# Reading a Binder Interface One Replacement at a Time

The target is the DUF5043 domain-containing protein from Bacteroides intestinalis.

Target sequence: MLITLYNKENKWTYEDMIYKSTGKYYAPSIYEEKKLNPIIDDEYMTRKVLFIIDNAFTKDMTKQFGENELHTTMYLDPNTGKVVEVNFQFTTFSPYAQIPLSVYRNIEVQLKEKISYAPTKVGKQLNYIMLSWGQTPKGASEFSVVPSPSN

Starting binder sequence: MRRRRRVEFIRIRAHPQPGGTTIVRILVFQKDEDETRIEPIGLEYTVTNPFSVDIDLDDDDDLTITVRDANGVVATVTFPDVEYDGPTEVR

The two are predicted to dock like this:
């Protein structure tokens, strides 16, 4: 059984992604996905997303995750590319169901504050842009230090 | 050789319509095993009630989604060489 954890003020959680002007469903096939990418890829911003998610968990919390992934979905404003809504998905029996809600709220707040992607021509035509991530969070460092490049 | 894709989960939503039809929208959430970004692949069909959606993973790891309605097979979509053991959500 799949749980979707979301802020009840969110409006897009159960809405379909559509082209605004026509109402046509946004449904890229596996052969079209790169041509219809709604954002300009940004490896730096993607690393920030993953870091925010990783760093929201303590090392003790992560001990129970095993290979289970947390699915995080961001909904971006199609004009500005800023994160407007966030939700999370996991099964009812997953270890993510035992995590305090404040951890998920912290991720939501940080993604909304710090993350944006430049929309493509396709992305600007949509009612919203949906980006989803799957990862097993590794947890915050006890020293709270951003890793430095090695010499 | 191409890196293997994993289908993380499949979401099926049915939107009943006047006149005995339904709009069936299917999202297939997948990613490459060495990536973190999950790519949703969207499928949409208008079907005549009653309808069914069948999901089958064969021995060659080909995942096939078959949509049938009162008039027969509406669509068959195959995702070749994927790993799938995740949940399916229906709403």
């Amino acid at each position: 059984m799949l749980i979707t954890l979301y802020n009840k003020e969110n409006k897009w959680t159960y809405e379909d992604m559509i082209y605004k002007s026509t109402g046509k469903y946004y449904a890229p096939s596996i052969y079209e996905e790169k041509k219809l990418n709604p954002i300009i890829d940004d490896e730096y911003m993607t690393r920030k997303v993953l870091f925010i998610i990783d760093n929201a968990f303590t090392k003790d919390m992560t001990k129970q995750f095993g290979e289970n992934e947390l699915h995080t979905t961001m909904y971006l404003d199609p004009n500005t590319g800023k994160v407007v809504e966030v939700n999370f998905q996991f099964t009812t029996f997953s270890p993510y169901a035992q995590i305090p809600l404040s951890v998920y709220r912290n991720i939501e707040v940080q993604l909304k504050e710090k993350i944006s992607y430049a929309p493509t021509k396709v992305g600007k035509q949509l009612n919203y842009i949906m980006l989803s991530w799957g990862q097993t969070p590794k947890g915050a460092s006890e020293f709270s230090v951003v890793p430095s490049p090695s010499n | 050789m191409r890196r293997r894709r994993r289908v993380e989960f499949i979401r099926i939503r049915a939107h009943p319509q006047p006149g005995g039809t339904t709009i069936v929208r299917i999202l297939v959430f997948q990613k490459d095993e060495d990536e973190t970004r999950i790519e949703p692949i969207g499928l949409e069909y208008t079907v005549t009630n009653p309808f069914s959606v069948d999901i089958d993973l064969d021995d060659d790891d080909d995942l096939t989604i078959t949509v049938r309605d009162a008039n027969g097979v509406v669509a068959t979509v195959t995702f070749p060489d994927v790993e799938y053991d995740g949940p399916t959500e229906v709403r």

Every structure and every verdict on binding given here is computed, not measured.

## Step 1: Glu44Phe

The first replacement puts phenylalanine at binder position 44, on the third strand. It comes out behind the starting design in the prediction, so the starting design remains the incumbent. Glu44 lies against the target's Tyr25. The variant has no reliably modelled placement, so its own contacts are unknown. An aromatic side chain might seem a natural partner for a tyrosine, but the prediction does not bear that out, and the known contacts do not say why.

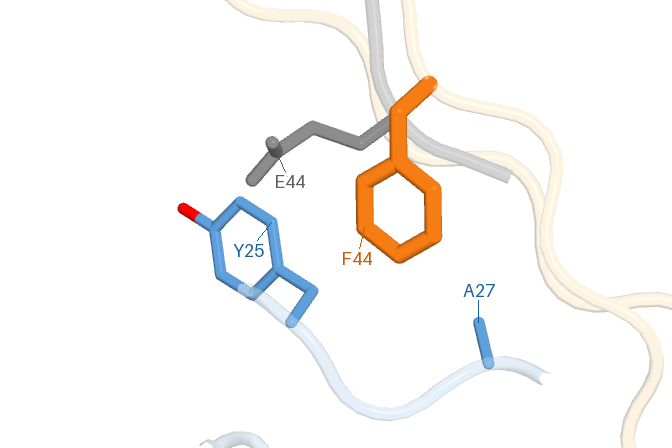
Glu44Phe, with the old side chain in gray, the new one in orange, and the target's Tyr25 and Ala27 in blue. These views use one predicted model apiece and draw its polar contacts as dashes; the discussion ignores those that don't recur across predictions.

## Step 2: Gln30Leu/Gly42Val

Two replacements arrive together: leucine for Gln30 on the second strand and valine for Gly42 on the third. The pair comes out behind in the prediction, and the incumbent stays. In the incumbent, both residues touch the target only lightly, Gln30 at Ile30 and Gly42 at Ala27 and Pro28. Valine is much bulkier than glycine and may crowd this close approach, but the variant's placement is uncertain and the two changes cannot be separated here.

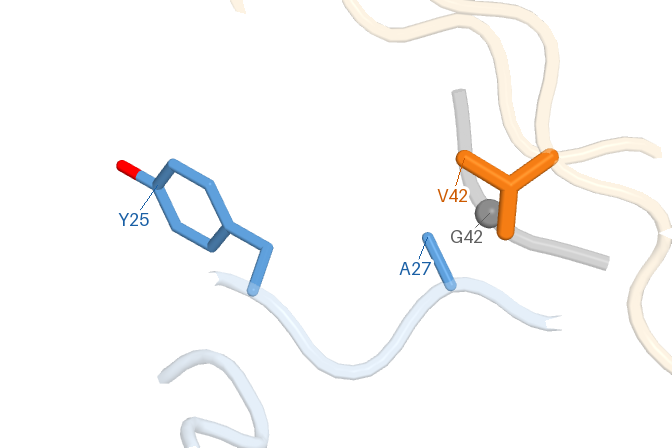
Gly42Val near the target's Tyr25 and Ala27.

## Step 3: Arg13His/Arg37Trp

Here histidine replaces Arg13 on the first strand, and tryptophan replaces Arg37 in the loop before the third strand. In the prediction this double variant comes out behind, leaving the incumbent in place. Arg13 hydrogen-bonds through its side chain to the backbone of the target's Tyr14 and also lies against that residue. Arg37 does more: it forms a salt bridge with Asp41, hydrogen-bonds to Asn37, and packs against Ile39 and Trp133. Tryptophan has no charge to offer Asp41, which may be part of the cost. Without a dependable pose for the variant, neither replacement can be singled out.

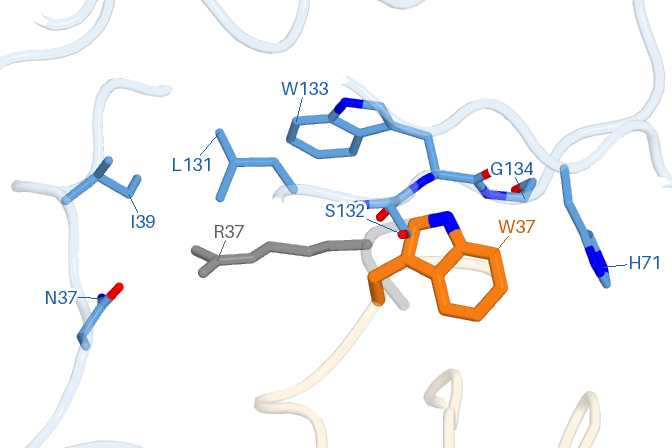
Arg37Trp, laid onto the earlier design's pose, with the target's Asn37, Ile39, His71, Leu131, Ser132, Trp133 and Gly134.

## Step 4: Glu89His

Position 89, on the seventh strand, changes from glutamate to histidine. The variant comes out level with the incumbent in the prediction and is not carried forward. Glu89 rests against the target's Leu2, whereas His89 has no lasting contact with the target. Elsewhere, the binder's Arg11 gains a salt bridge with Asp16, and the Arg13 side chain gains hydrogen bonds to the backbone of Thr13 and Glu15. Those added polar contacts may offset the lost one, which involved a charged residue beside a nonpolar neighbor.

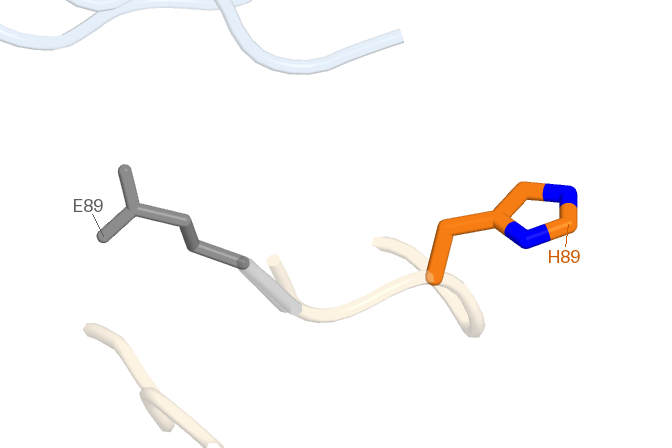
Glu89His, with the old binder laid onto the new pose; no target residue is close enough to be drawn.

## Step 5: Arg25Ile/Pro80Gln

Isoleucine replaces Arg25 on the second strand, while glutamine replaces Pro80 on the sixth. This combination comes out far behind in the prediction, and the incumbent is kept. Arg25 forms a salt bridge with the target's Asp16 and lies along Tyr25; Pro80 has no steady contact with the target. Isoleucine cannot pair with the negative charge of Asp16, a likely reason for the drop. Still, the new pose is unreliable, and the pair alone does not prove which change matters.

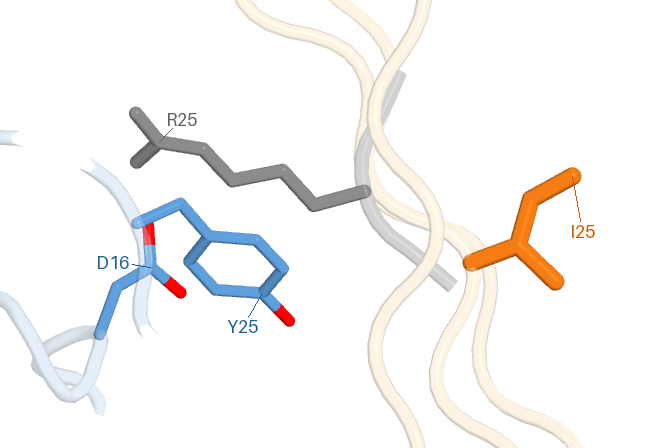
Arg25Ile, laid onto the earlier design's pose, with the target's Asp16 and Tyr25.

## Step 6: Phe9Leu/Arg25Met

Leucine now takes the place of Phe9 on the first strand, together with methionine at position 25. Again the variant comes out far behind in the prediction, and the incumbent does not change. Phe9 packs against the target's His71 and Gln89, while Arg25 has the same salt bridge and tyrosine contact as before. Methionine is long but uncharged, so it too would leave Asp16 without its partner. The share owed to Phe9Leu stays open, since no trustworthy pose shows where either new side chain goes.

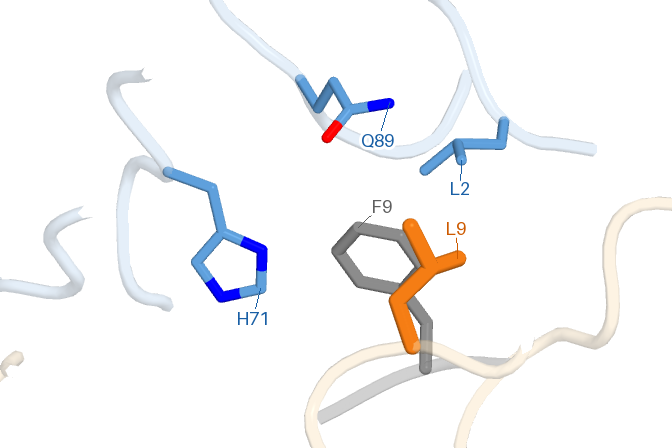
Phe9Leu, laid onto the earlier design's pose, with the target's Leu2, His71 and Gln89.

## Step 7: Arg25Val

This step changes position 25 alone, from arginine to valine. It comes out far behind in the prediction, so the incumbent holds. With no second replacement to share the blame, the loss belongs to this position. The variant's pose is not dependable, but the inference is simple: an uncharged side chain cannot replace arginine's salt bridge with the target's Asp16. Isoleucine and methionine, each tried in a pair, fit the same reading.

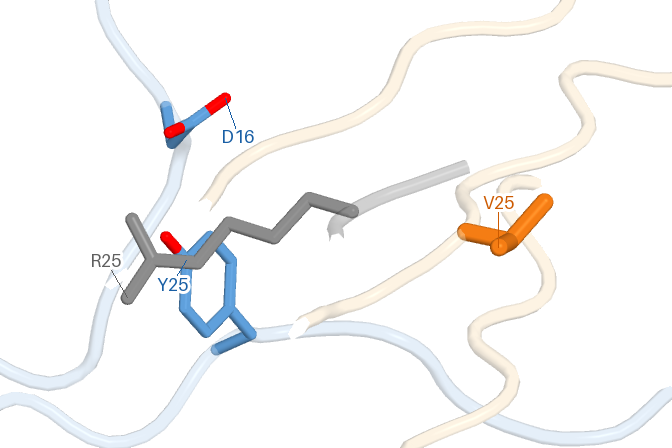
Arg25Val beside the target's Asp16 and Tyr25.

## Step 8: Gly42Ala

Gly42 is now replaced by alanine, with nothing else altered. Even this small change comes out behind in the prediction, and the incumbent is retained. Glycine only grazes the target's Ala27 and Pro28. Alanine adds little more than a methyl group, so the result hints that there is scant room for any side chain here. That remains an inference, as the variant's contacts are not reliably modelled.

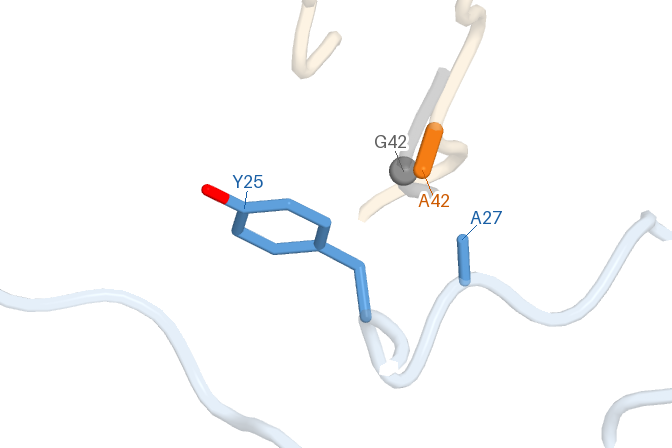
Gly42Ala near the target's Tyr25 and Ala27.

## Step 9: Pro40Leu

At position 40, at the start of the third strand's contacts, leucine replaces proline. The variant comes out ahead in the prediction and becomes the new incumbent. Both the old and the new side chain pack against the target's Met130. Leucine is the larger nonpolar group and may cover that methionine better. Elsewhere, the binder's Arg11 gains a salt bridge with Asp16, while Ile38 loses its contact with Gly134.

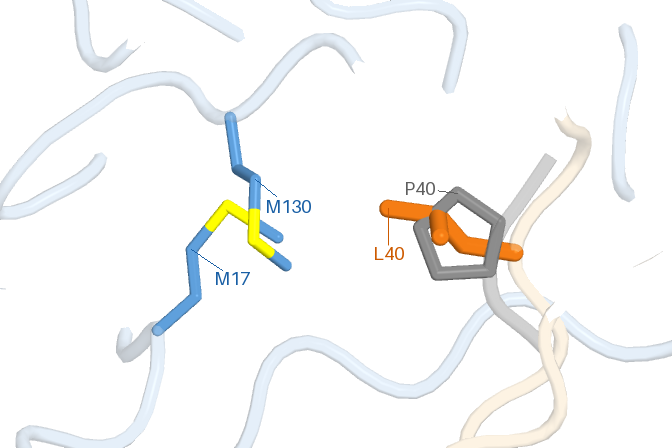
Pro40Leu with the target's Met17 and Met130.

## Step 10: Arg91Gln

The binder's last residue, Arg91 on the seventh strand, becomes glutamine. In the prediction it comes out level with the incumbent, which therefore stays. Arg91 hydrogen-bonds to the target's Tyr14 and packs against it; Gln91 keeps the packing but not the hydrogen bond. That bond, then, appears to contribute little to the predicted binding.

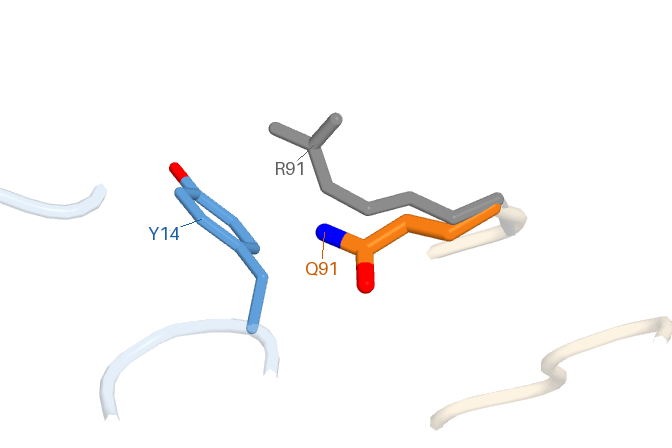
Arg91Gln beside the target's Tyr14.

## Step 11: Phe9Leu/Thr36Pro

Phe9Leu returns, this time joined by proline for Thr36 in the loop before the third strand. The pair comes out ahead in the prediction and is carried forward as the incumbent. Leu9 still packs against the target's His71 but no longer reaches Gln89. Pro36 keeps both contacts of Thr36: packing against Leu50 and a backbone-to-backbone hydrogen bond with Gly134. Other binder residues gain contacts: Phe29 with Ser132, Ile38 with Gly134, and Glu89 with Leu2. Nothing here shows which replacement brings the gain. It does show that leucine at position 9 is acceptable in this setting, despite the outcome alongside Arg25Met.

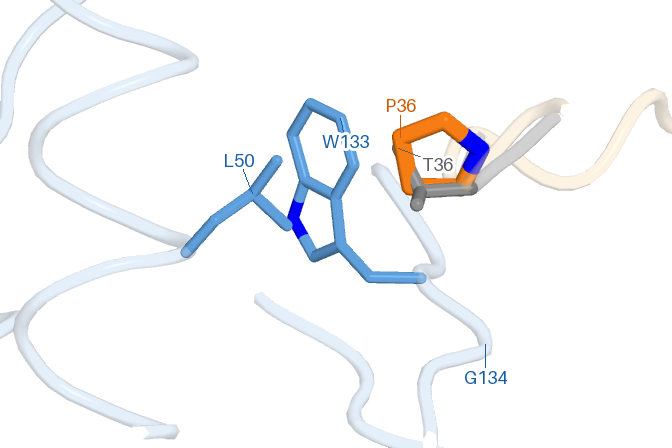
Thr36Pro with the target's Leu50, Trp133 and Gly134.

## Step 12: Glu8Val

Valine replaces Glu8 on the first strand. As a single replacement it comes out ahead in the prediction, and it becomes the incumbent. Glu8 places a negative charge near the target's Glu69, which is also negative. Val8 removes that likely repulsion and packs against His71 instead. The binder's Arg6 also gains a salt bridge with Glu69.

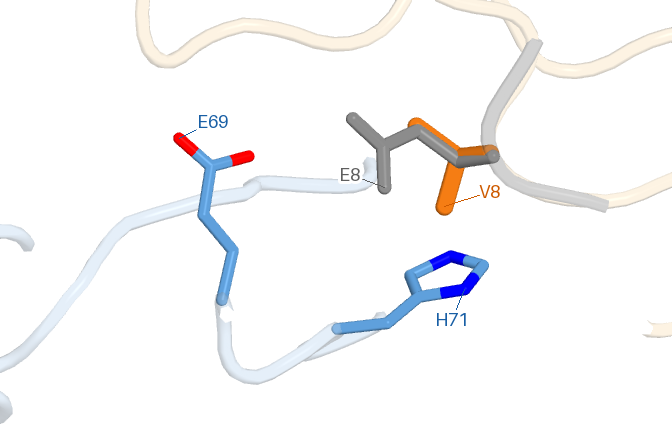
Glu8Val with the target's Glu69 and His71.

## Step 13: Arg6Lys/Val77Thr

Lysine replaces Arg6 on the first strand, and threonine replaces Val77 on the sixth. The double variant comes out far behind in the prediction, so the incumbent remains. Yet Lys6, still positively charged, keeps the salt bridge with the target's Glu69, and position 77 has no steady target contact before or after. The visible losses lie elsewhere: Leu9 leaves His71, and Arg13 loses its hydrogen bonds to the backbone of Thr13 and Tyr14. There are gains too, from Pro36 to Trp133, Leu40 to Tyr26 and Ile41 to Glu33. These contacts do not clearly explain so large a drop, nor which replacement causes it.

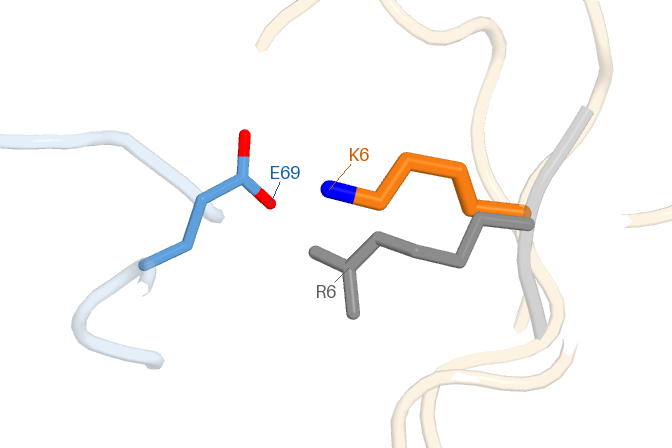
Arg6Lys beside the target's Glu69.

## Step 14: Glu39Gln

Glutamine takes over from Glu39 on the third strand. It comes out behind in the prediction, and the incumbent is unchanged. Glu39 has no steady contact with the target, whereas Gln39 hydrogen-bonds to the target's Glu33 and packs against it. Meanwhile the binder's Pro87 loses its contact with Thr91. On contacts alone the result is puzzling, and a reminder that an added hydrogen bond need not improve a design.

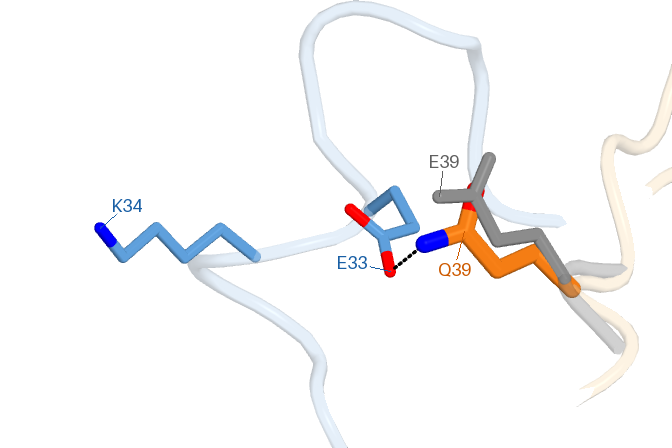
Glu39Gln with the target's Glu33 and Lys34.

## Step 15: Arg91Gln

Arg91Gln is tried again, now on the current incumbent. As before, it comes out level in the prediction, and the incumbent is kept. Both side chains pack against the target's Tyr14, though the binder's Arg13 loses a hydrogen bond to that residue's backbone. The repeat supports the earlier inference that position 91 does not depend on arginine's charge.

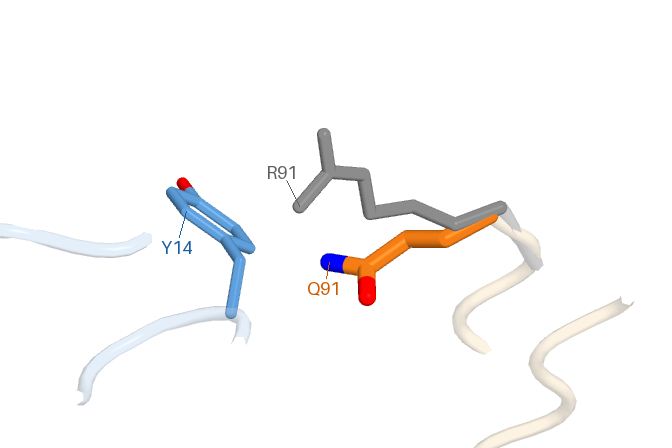
Arg91Gln beside the target's Tyr14.

## The final design

The best design is the incumbent from step 12, which carries Glu8Val, Phe9Leu, Thr36Pro and Pro40Leu. It comes out far ahead of the starting design in the prediction.

Final binder sequence: MRRRRRVVLIRIRAHPQPGGTTIVRILVFQKDEDEPRIELIGLEYTVTNPFSVDIDLDDDDDLTITVRDANGVVATVTFPDVEYDGPTEVR

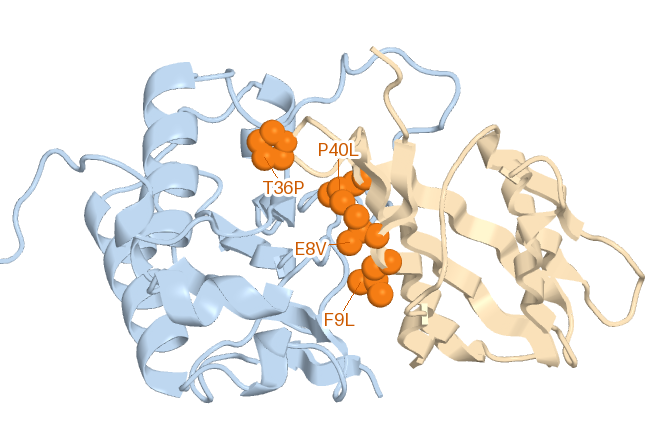
The whole final complex, with the target in pale blue, the binder in pale orange, and the side chains that differ from the start shown as orange spheres.

## What this target wants from a binder

The predictions favor positive charge opposite the target's acidic residues. The clearest case is position 25, where arginine meets Asp16 and Tyr25 and every uncharged replacement falls far behind. Arg37, facing Asp41, and Arg6, facing Glu69, look worth keeping, but both were changed only in pairs. The salt bridge between Lys31 and Glu69 was never tested.

Around His71 and Met130, they favor nonpolar side chains. Valine at position 8 beats a glutamate that sits near Glu69, and leucine at position 40 beats proline. Leucine at 9 and proline at 36 work together, though their separate effects are unknown.

Position 42 favors glycine: alanine alone falls behind, as does valine in a pair. Glutamate is preferred to phenylalanine at 44 and to glutamine at 39, for reasons the contacts leave open. Positions 89 and 91 are more forgiving, since histidine at the first and glutamine at the second come out level.

What to avoid, then, is losing the positive charge at 25, placing negative charge near Glu69, adding bulk at 42, and judging a replacement by its new contacts alone.